Client: The target is diaminopimelate epimerase from Selenomonadaceae: MLLVRLYQVEDKEVMVMDGMQGYMPGANAIRLLASRKSGVGADRVIVCAGTQAKQGFRAFTADGQETELTAEDCLLLSRQQMDIEIRLTDSFVEKMRQADEERLAKAC

The starting antibody Fv, numbered sequentially along each chain: VH: QVHLQQSGAELLRPGTSVKMSCKASGYNFKYATHGWTKQRPGHGLEWIGDINAVIDHANYNEKFKGKATLTADKSSSTAYMQFSSLTSEDSAIYYCARGPQYIRGNYYGYYWGQGTSVTVSS VL: DIILTQDELSNPVTSGESVSISCRSSKSLLYSDGRIYLNWFLQRPGQSPQLLIYLASNRASGVSDRFSGSGSGTDFTLEISRVKAEDVGVYYCQQALRVPYTFGGGTKLEIK

Folding the sequences together gives this model.
């Protein structure tokens, strides 16, 4: 089970994804997830990763490019209530994994 | 008001297929997950699968893969389940249910339709 | 698959008394977000299931405060105080952590 949480921050949609289940999406998976046509849709994706003892956050653009966390990201992550929570299906998560595998294969 | 209206009872012959509908009203259909559950007399509740209309992808109980097909139509706010190759073991009541939604910090829990009775007779 | 086991009630319950219904899970239902993904439903005779408790301990909207859920890992309890005739039916626990989202076998509540 993978959960994503959507937040409306001024004129942007920011997604926070639970990556603590051992799945870390790559650029193609992020692009698919952030697509409003083929995925959930977001302008920015933040992934919570690591273990219960060592949580970390990684921020990405909708195109899958990793960025630094912003002050707005930190304020958003401190909010106690989400706007919308969506449970990703196993078939969609598999589609995300395949998107990253295809890009990796082409890059080689 | 939340409401899930399921399609009417079906009397079918073995080897045929059936497509059931579950029309939603009173909530934002596209952000919800819609699940399907089978109930046979004496067998309790058996989860078949669910679908999220936003990403148009489904989860299936492995037992029902190839048997059940879940779809959703955002424009009509309707979830569908199709069963193929019907046998007498498919005779049951089939429920659709909206899964939990969290909107603006509020929890909107499970809500069940009235059920569709399917009878497969030889 | 996660297996949920529910015990039977040995006897019909006297109206006004309290009853506890158990559910045991083959795996922990605690997720990394701190939530415990266990639901309780009541199915009254001839009706669809109705959500009573979500996330182990939260009452659904419109559900009487006579119902309370507890548990933290694999052992869960639904408590019903001052049992009424309208409480008659079958109580199911369901895990919502991992596909397939399995149900317990059900616990029938009857009143003498």
């Amino acid at each position: 089970m993978l959960l994503v949480r959507l937040y409306q921050v001024e004129d942007k949609e920011v997604m926070v994804m639970d990556g603590m289940q051992g799945y870390m999406p790559g650029a193609n998976a992020i692009r698919l997830l952030a697509s409003r046509k083929s995925g959930v849709g977001a302008d920015r994706v933040i992934v919570c990763a690591g273990t219960q003892a060592k949580q970390g956050f990684r921020a990405f653009t909708a195109d899958g490019q990793e960025t630094e966390l912003t002050a707005e990201d930190c304020l958003l992550l401190s909010r106690q209530q989400m706007d919308i929570e969506i449970r990703l299906t196993d078939s969609f998560v598999e589609k995300m994994r395949q998107a990253d595998e295809e890009r990796l294969a082409k890059a080689c | 008001q939340v409401h899930l209206q399921q399609s009417g009872a079906e009397l079918l012959r073995p080897g045929t297929s059936v497509k059931m509908s579950c029309k939603a009203s009173g909530y934002n259909f596209k952000y919800a997950t819609h699940g399907w559950t089978k109930q046979r007399p004496g067998h309790g509740l058996e989860w078949i699968g669910d679908i999220n209309a936003v990403i148009d992808h489904a989860n299936y109980n492995e037992k029902f893969k190839g048997k059940a097909t879940l779809t959703a139509d955002k424009s009509s706010s309707t979830a569908y389940m199709q069963f193929s190759s019907l046998t007498s073991e498919d005779s049951a009541i089939y429920y659709c249910a909206r899964g939990p939604q969290y909107i603006r910090g509020n929890y909107y829990g499970y809500y069940w339709g009235q059920g569709t009775s399917v009878t497969v007779s030889s | 698959d996660i297996i949920l086991t529910q015990d039977e009630l040995s006897n019909p319950v006297t109206s006004g008394e309290s009853v506890s219904i158990s559910c045991r899970s083959s795996k922990s239902l605690l997720y990394s977000d701190g939530r415990i993904y266990l639901n309780w439903f009541l199915q009254r005779p001839g009706q669809s299931p109705q959500l009573l408790i979500y996330l182990a301990s939260n009452r659904a909207s419109g559900v009487s405060d006579r119902f309370s859920g507890s548990g933290s890992g694999t052992d869960f309890t639904l408590e019903i105080s001052r049992v009424k005739a309208e409480d008659v039916g079958v109580y199911y626990c369901q895990q919502a952590l991992r596909v397939p989202y399995t149900f317990g076998g059900g616990t029938k509540l009857e009143i003498k």

Consultant: Every structure and binding outcome here is a prediction from modelling, not a measurement.

Client: The first step is heavy-chain Tyr102→Phe/light-chain Tyr31→Arg. Tyr102 touches target Met82 and Glu85, while Tyr31 touches target Met1, Leu3, Asp18 and Gln21. How well does the variant bind?

Consultant: Probably far less well. No reliable pose emerges, so neither change can be singled out.

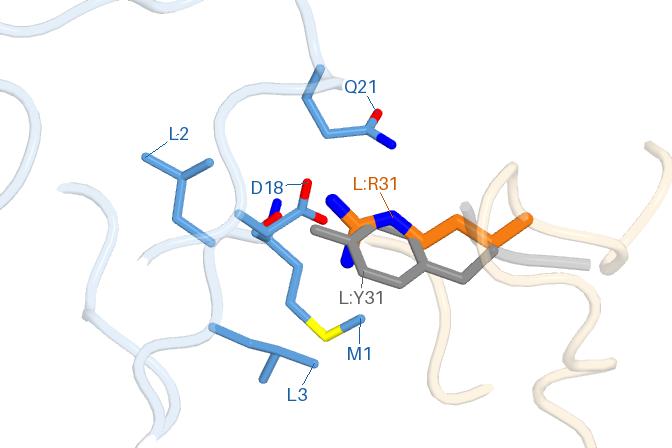
Light-chain Tyr31→Arg is overlaid on the earlier pose near target Met1, Asp18 and Gln21, with the old side chain gray, the new orange and the target blue. These views use one predicted model apiece and draw its polar contacts as dashes; a bond that most other predictions lack is treated as absent in the text.

Client: Heavy-chain His57 rests against target Phe92. Which way does heavy-chain His57→Phe/Tyr102→Arg with light-chain Tyr31→Phe push binding?

Consultant: Sharply downward, by prediction. The placement is uncertain, leaving no contacts to explain it.

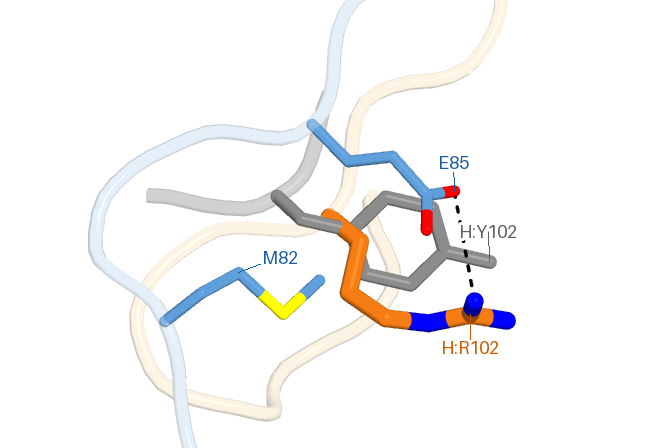
Heavy-chain Tyr102→Arg is shown with target Met82 and Glu85.

Client: Suppose we introduce heavy-chain Tyr102→Arg/Ile103→Val/Asn106→Lys with light-chain Val99→Thr. Ile103 grazes target Asp83, Val99 grazes target Asp90, and Asn106 has no steady partner.

Consultant: Binding would probably weaken greatly. Again the model cannot place the antibody confidently.

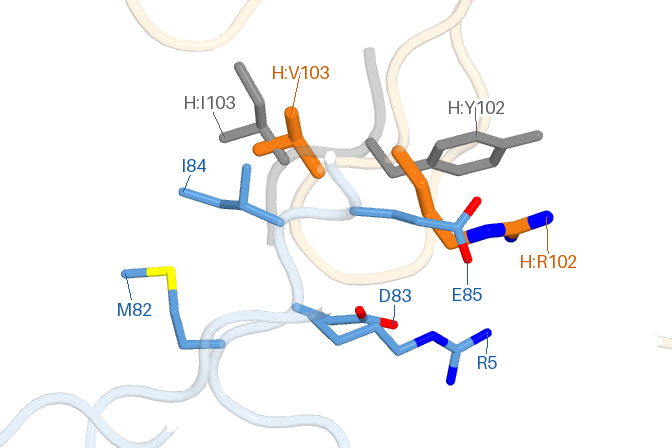
Heavy-chain Tyr102→Arg/Ile103→Val appears with target Met82, Asp83, Ile84 and Glu85.

Client: What if the current lead acquires just heavy-chain Tyr102→Arg/light-chain Tyr31→Phe? That tyrosine on the light chain hydrogen-bonds to target Asp18 and the Met1 backbone.

Consultant: Binding most likely drops steeply, with no dependable pose. The second step's predicted loss therefore does not require heavy-chain His57→Phe.

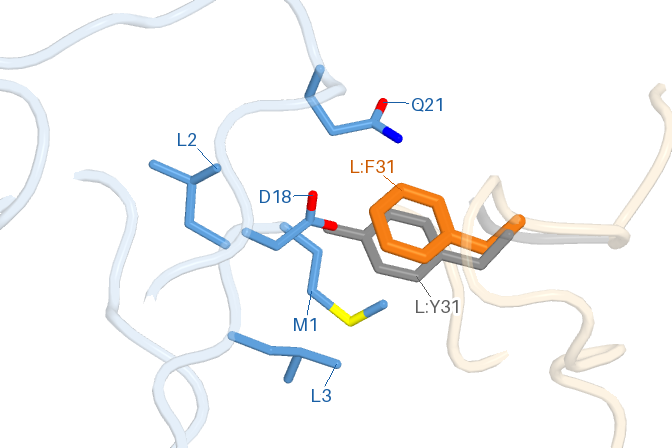
Light-chain Tyr31→Phe is overlaid on the earlier pose near target Met1, Asp18 and Gln21.

Client: Light-chain Tyr101 lies against target Arg87 and hydrogen-bonds to it. Is heavy-chain Tyr102→His/light-chain Tyr101→Leu predicted to bind less well than the current lead?

Consultant: Yes, the model predicts weaker binding. The pose is unsettled, but leucine cannot make that side-chain bond, which may contribute.

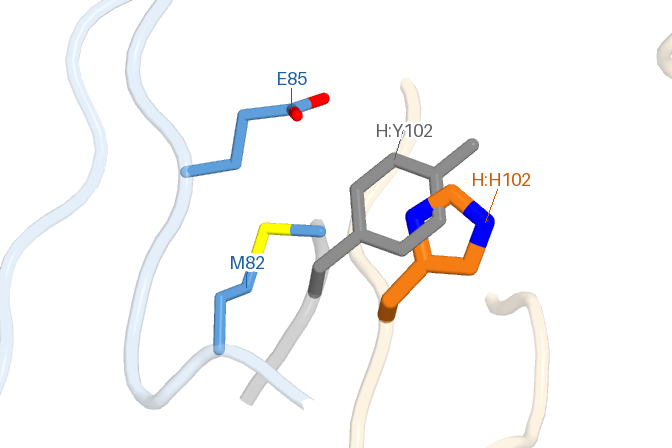
Heavy-chain Tyr102→His is overlaid on the earlier pose beside target Met82 and Glu85.

Client: True or false: light-chain Tyr31→Leu/Tyr101→Pro, replacing the rings at target Met1 and Arg87, changes binding very little.

Consultant: False; predicted binding deteriorates badly. No pose is trustworthy, though losing both aromatic contacts is a plausible cause.

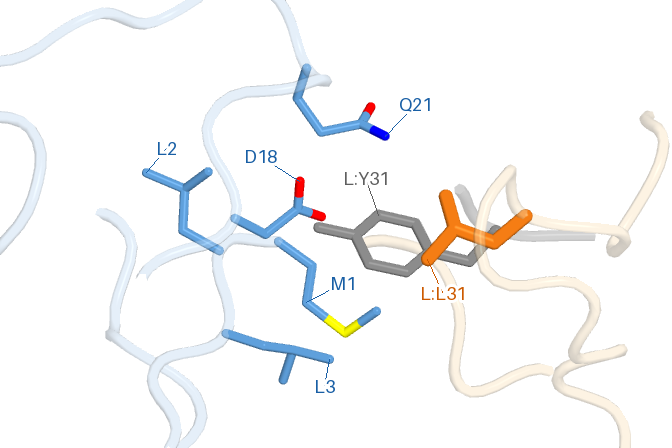
Light-chain Tyr31→Leu is overlaid on the earlier pose near target Met1, Leu3 and Gln21.

Client: Light-chain Ala96 bonds through its backbone to target Arg87, and heavy-chain His57 meets target Phe92. How is binding after heavy-chain His57→Phe/light-chain Ala96→Ser?

Consultant: Probably worse than before. Without a firm pose, the reason stays open.

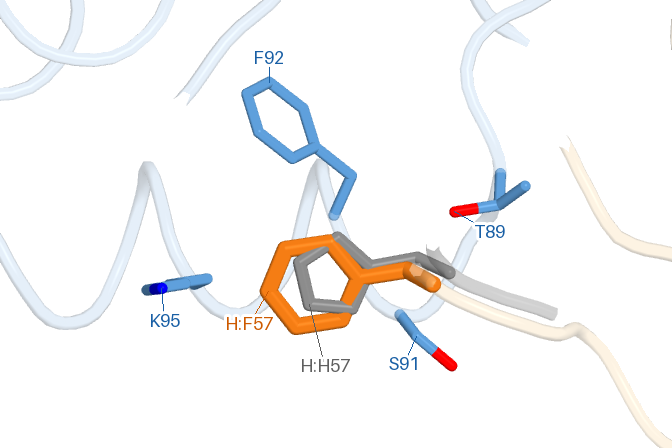
Heavy-chain His57→Phe is shown with target Ser91, Phe92 and Lys95.

Client: In which direction does heavy-chain Ile103→Val/light-chain Ala96→Asp push binding? The old residues sit at target Asp83 and Arg87, respectively.

Consultant: Upward, the model predicts, making this the current lead. Light-chain Asp96 keeps the backbone bond and adds a salt bridge to target Arg87, while heavy-chain Val103 only brushes target Met82 and Asp83. Charge pairing may help, although the changes come together and light-chain Asp33 loses its bridge to target Arg5.

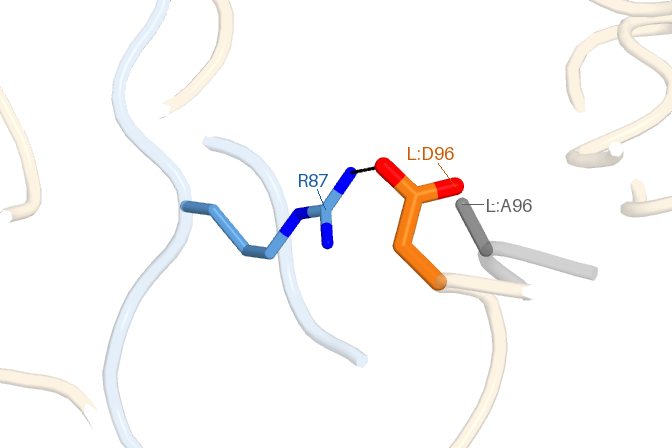
Light-chain Ala96→Asp is shown beside target Arg87.

Client: Suppose we add heavy-chain Asn59→His/light-chain Val99→Arg. Asn59 touches target Thr89 and bonds to the backbone of target Asp90, a residue Val99 now contacts.

Consultant: Binding would probably weaken a great deal. The pose is uncertain; two larger side chains might crowd this patch.

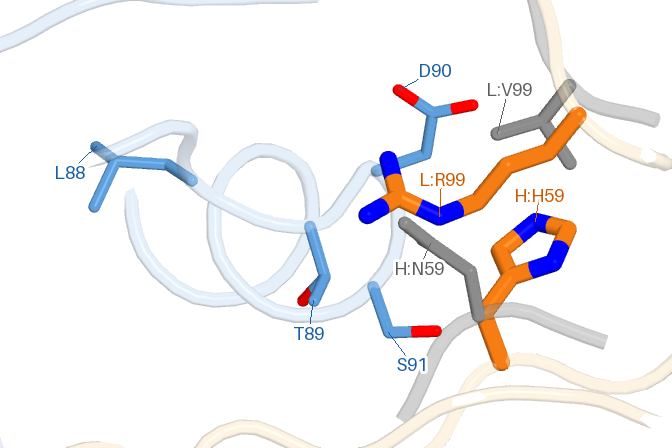
Heavy-chain Asn59→His/light-chain Val99→Arg appears with target Thr89, Asp90 and Ser91.

Client: Light-chain Ser32 hydrogen-bonds to target Gln21, and light-chain Arg35 forms a salt bridge with target Glu85. Where does binding move with heavy-chain Asn59→Gly and light-chain Ser32→Tyr/Arg35→Val?

Consultant: Far downward, most likely. No convincing pose results, and removing three polar contacts at once may be why.

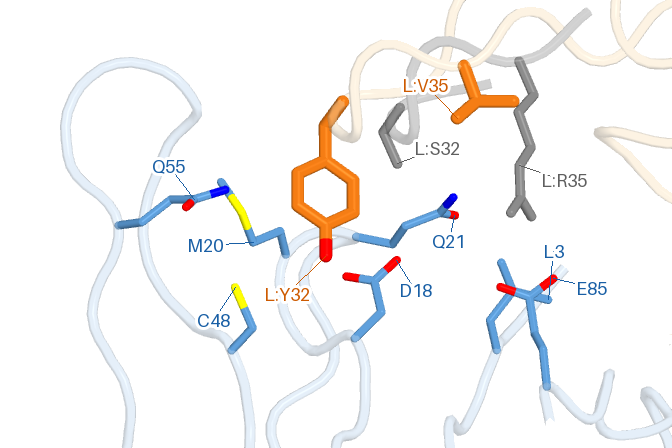
Light-chain Ser32→Tyr/Arg35→Val appears with target Asp18, Gln21 and Glu85.

Client: Would you expect heavy-chain Asn52→Leu/Tyr102→Arg to weaken binding? Asn52 skims target Ile86, and Tyr102 pairs backbone to backbone with target Glu85.

Consultant: No, much better binding is expected, and this becomes the current lead. Heavy-chain Leu52 nestles against target Ile86 and Leu88, a natural match for a hydrophobic side chain. Heavy-chain Arg102 keeps the backbone pairing, though light-chain Asp96 loses its salt bridge. Arg102 also features in earlier losing variants, so its effect seems to depend on its company.

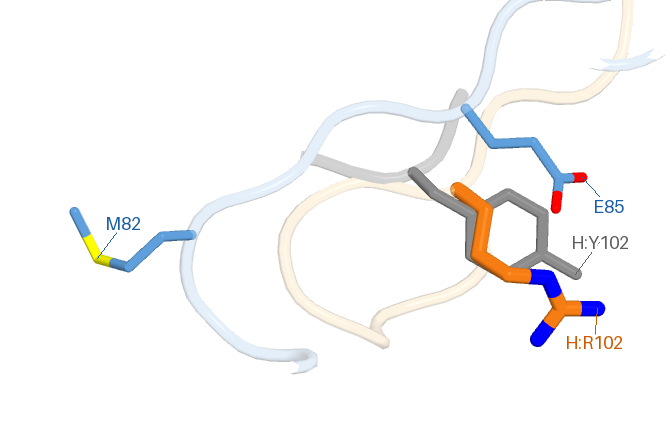
Heavy-chain Tyr102→Arg is shown with target Met82 and Glu85.

Client: True or false: heavy-chain Pro100→Leu/Tyr107→Trp/Tyr108→Gln with light-chain Tyr31→Phe changes little. The first three have no steady target contact; Tyr31 touches and bonds to target Met1 and Gln21.

Consultant: False; predicted binding improves, and all four carry forward. Light-chain Phe31 keeps the contact with target Met1 without the hydrogen bonds, so the hydroxyl appears dispensable here. Heavy-chain Trp107 grazes target Glu85, and heavy-chain Gln101 reaches target Ile84. The loop may settle differently, but the contacts don't clearly explain the gain.

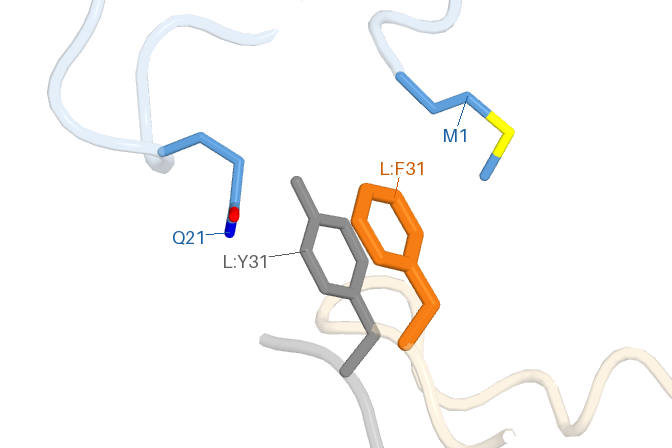
Light-chain Tyr31→Phe is shown with target Met1 and Gln21.

Client: Next is heavy-chain Arg102→Gly/Arg104→Tyr/Trp107→Tyr with light-chain Tyr37→Arg. Arg102 and Trp107 lie at target Glu85, Arg104 forms a salt bridge with target Asp83, and Tyr37 touches target Met1 and Arg87. How well does it bind?

Consultant: Probably less well. The loop's backbone bonds survive, and heavy-chain Tyr107 bonds to target Glu85. However, the bridge to target Asp83 disappears and light-chain Arg37 sits near target Arg87, so poorer charge matching is a likely cost.

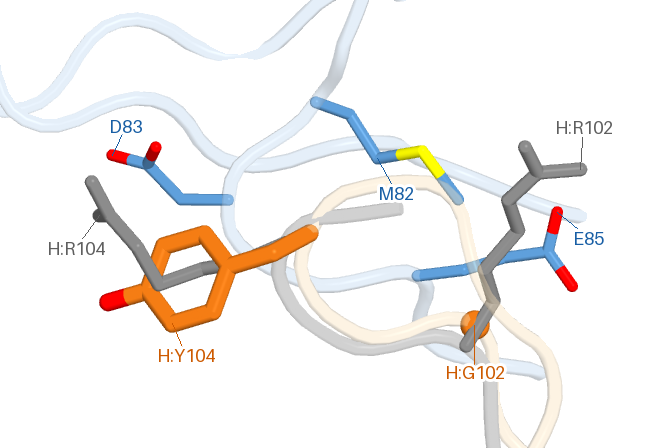
Heavy-chain Arg102→Gly/Arg104→Tyr appears with target Met82, Asp83 and Glu85.

Client: Which way does heavy-chain Ala53→Pro/His57→Phe/Asn59→Asp push binding? Ala53 has no steady contact, His57 now touches target Ser91, Phe92 and Lys95, and Asn59 bonds to target Thr89 and Ser91.

Consultant: Upward in the prediction, giving a new current lead. Heavy-chain Phe57 covers the same three helix residues, while Pro53 on that chain makes no steady contact. Heavy-chain Asp59 bonds to the backbone of target Asp90 and Ser91, and to the Ser91 side chain. A carboxylate suits the exposed amides at a helix's start, which may outweigh the nearby like charge, though no change is isolated.

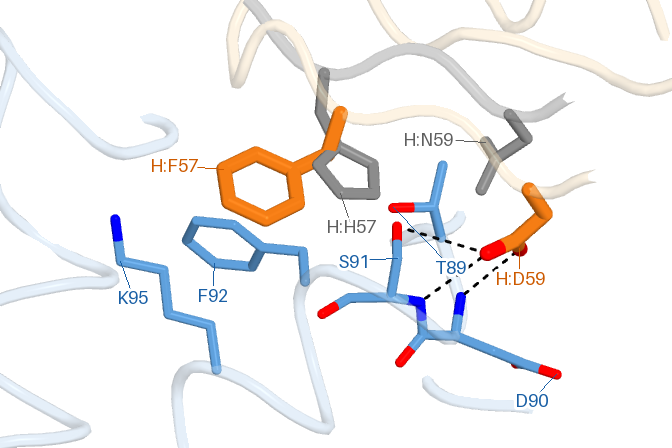
Heavy-chain His57→Phe/Asn59→Asp appears with target Asp90, Ser91, Phe92 and Lys95.

Client: Suppose we introduce heavy-chain Leu52→Phe/light-chain Tyr101→Phe. Leu52 touches target Ile86 and Leu88, and Tyr101 still bonds to target Arg87.

Consultant: Binding would probably weaken. Heavy-chain Phe52 keeps target Ile86 but misses Leu88, and light-chain Phe101 loses steady contact altogether. The leucine's shape and the tyrosine's hydroxyl may both matter.

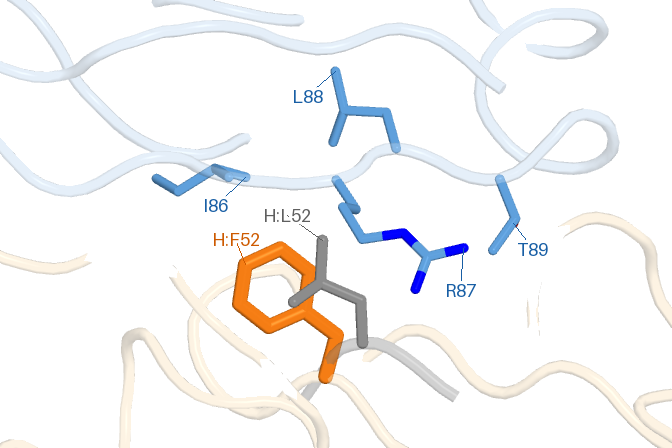
Heavy-chain Leu52→Phe is shown with target Ile86 and Leu88.

Client: What if the current lead acquires heavy-chain Ala58→Lys with light-chain Phe31→Trp/Arg35→Tyr? Ala58's backbone bonds to target Ser91, Phe31 touches target Met1 and Gln21, and Arg35 pairs with target Glu85.

Consultant: Binding most likely falls a long way. Heavy-chain Lys58 and light-chain Tyr35 have no steady partner, and light-chain Trp31 retains only target Met1. Heavy-chain Arg102 picks up a bridge to target Glu85, apparently too little to compensate.

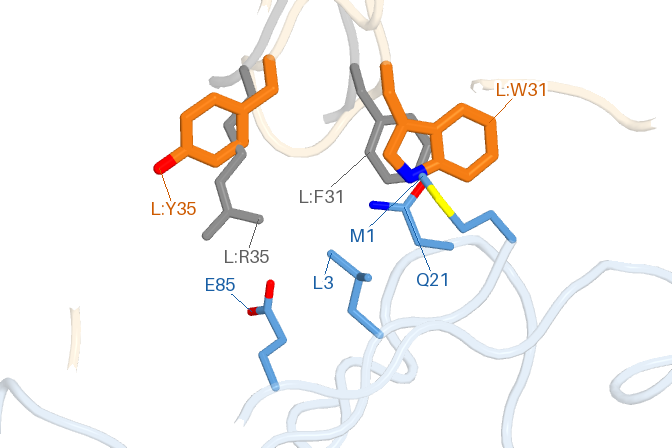
Light-chain Phe31→Trp/Arg35→Tyr appears with target Met1, Gln21 and Glu85.

Client: Is heavy-chain Asp59→Thr/Gln101→Leu expected to bind less well than the current lead? Asp59 bonds to target Asp90 and Ser91; Gln101 touches target Ile84 and bonds to the Glu85 backbone.

Consultant: Yes, it is predicted to bind less well. Heavy-chain Thr59 engages only target Thr89, and heavy-chain Leu101 keeps target Ile84 but loses the hydrogen bond. Heavy-chain Leu52 also loses its contacts. These losses plausibly outweigh light-chain Asp96 regaining its salt bridge.

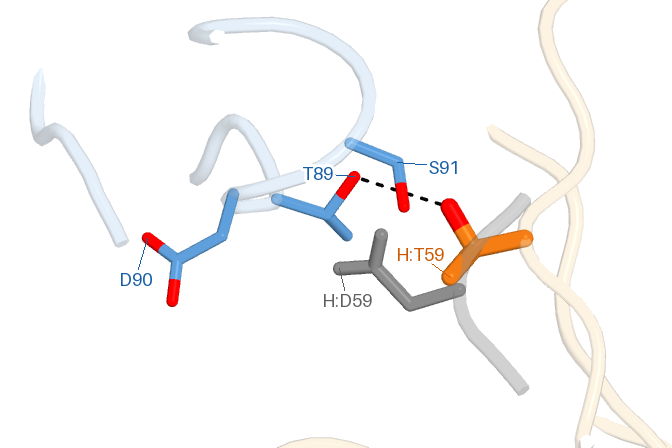
Heavy-chain Asp59→Thr is shown with target Thr89, Asp90 and Ser91.

Client: Which design is best overall?

Consultant: The lead from the heavy-chain Ala53→Pro/His57→Phe/Asn59→Asp step, which has a confident modelled interface and is predicted to bind far better than the start.

Its sequence: VH: QVHLQQSGAELLRPGTSVKMSCKASGYNFKYATHGWTKQRPGHGLEWIGDILPVIDFADYNEKFKGKATLTADKSSSTAYMQFSSLTSEDSAIYYCARGLQRVRGNWQGYYWGQGTSVTVSS VL: DIILTQDELSNPVTSGESVSISCRSSKSLLFSDGRIYLNWFLQRPGQSPQLLIYLASNRASGVSDRFSGSGSGTDFTLEISRVKAEDVGVYYCQQDLRVPYTFGGGTKLEIK

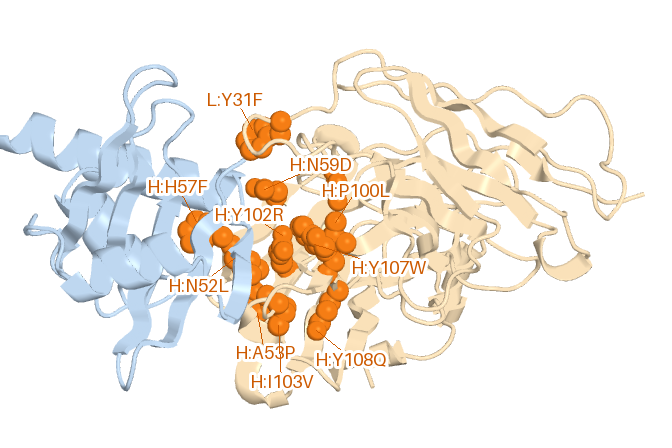
The final complex shows the target in pale blue, the binder in pale orange and side chains changed from the start as orange spheres.

Client: What does this target want from a binder?

Consultant: The predictions favor backbone pairing between heavy-chain residues 102 and 104 and the target strand at Asp83 to Glu85, supported by heavy-chain Gln101. They favor hydrophobic cover, with heavy-chain Tyr31 and Leu52 on target Ile84, Ile86 and Leu88, heavy-chain Ile55 and Phe57 around target Phe92, and light-chain Phe31 on target Met1. The preferred polar partners are heavy-chain Asp59 at the start of the target helix, heavy-chain Arg104 and light-chain Arg35 at target Asp83 and Glu85, and light-chain Tyr101 and Asp96 at target Arg87.

They disfavor replacing light-chain Tyr101 or Arg35, adding positive charge beside target Arg87, and using a ring at heavy-chain 52 or tryptophan at light-chain 31. Every step combines changes, and several changes appear in both losing and winning variants, so these preferences are inferences that depend on the surrounding design.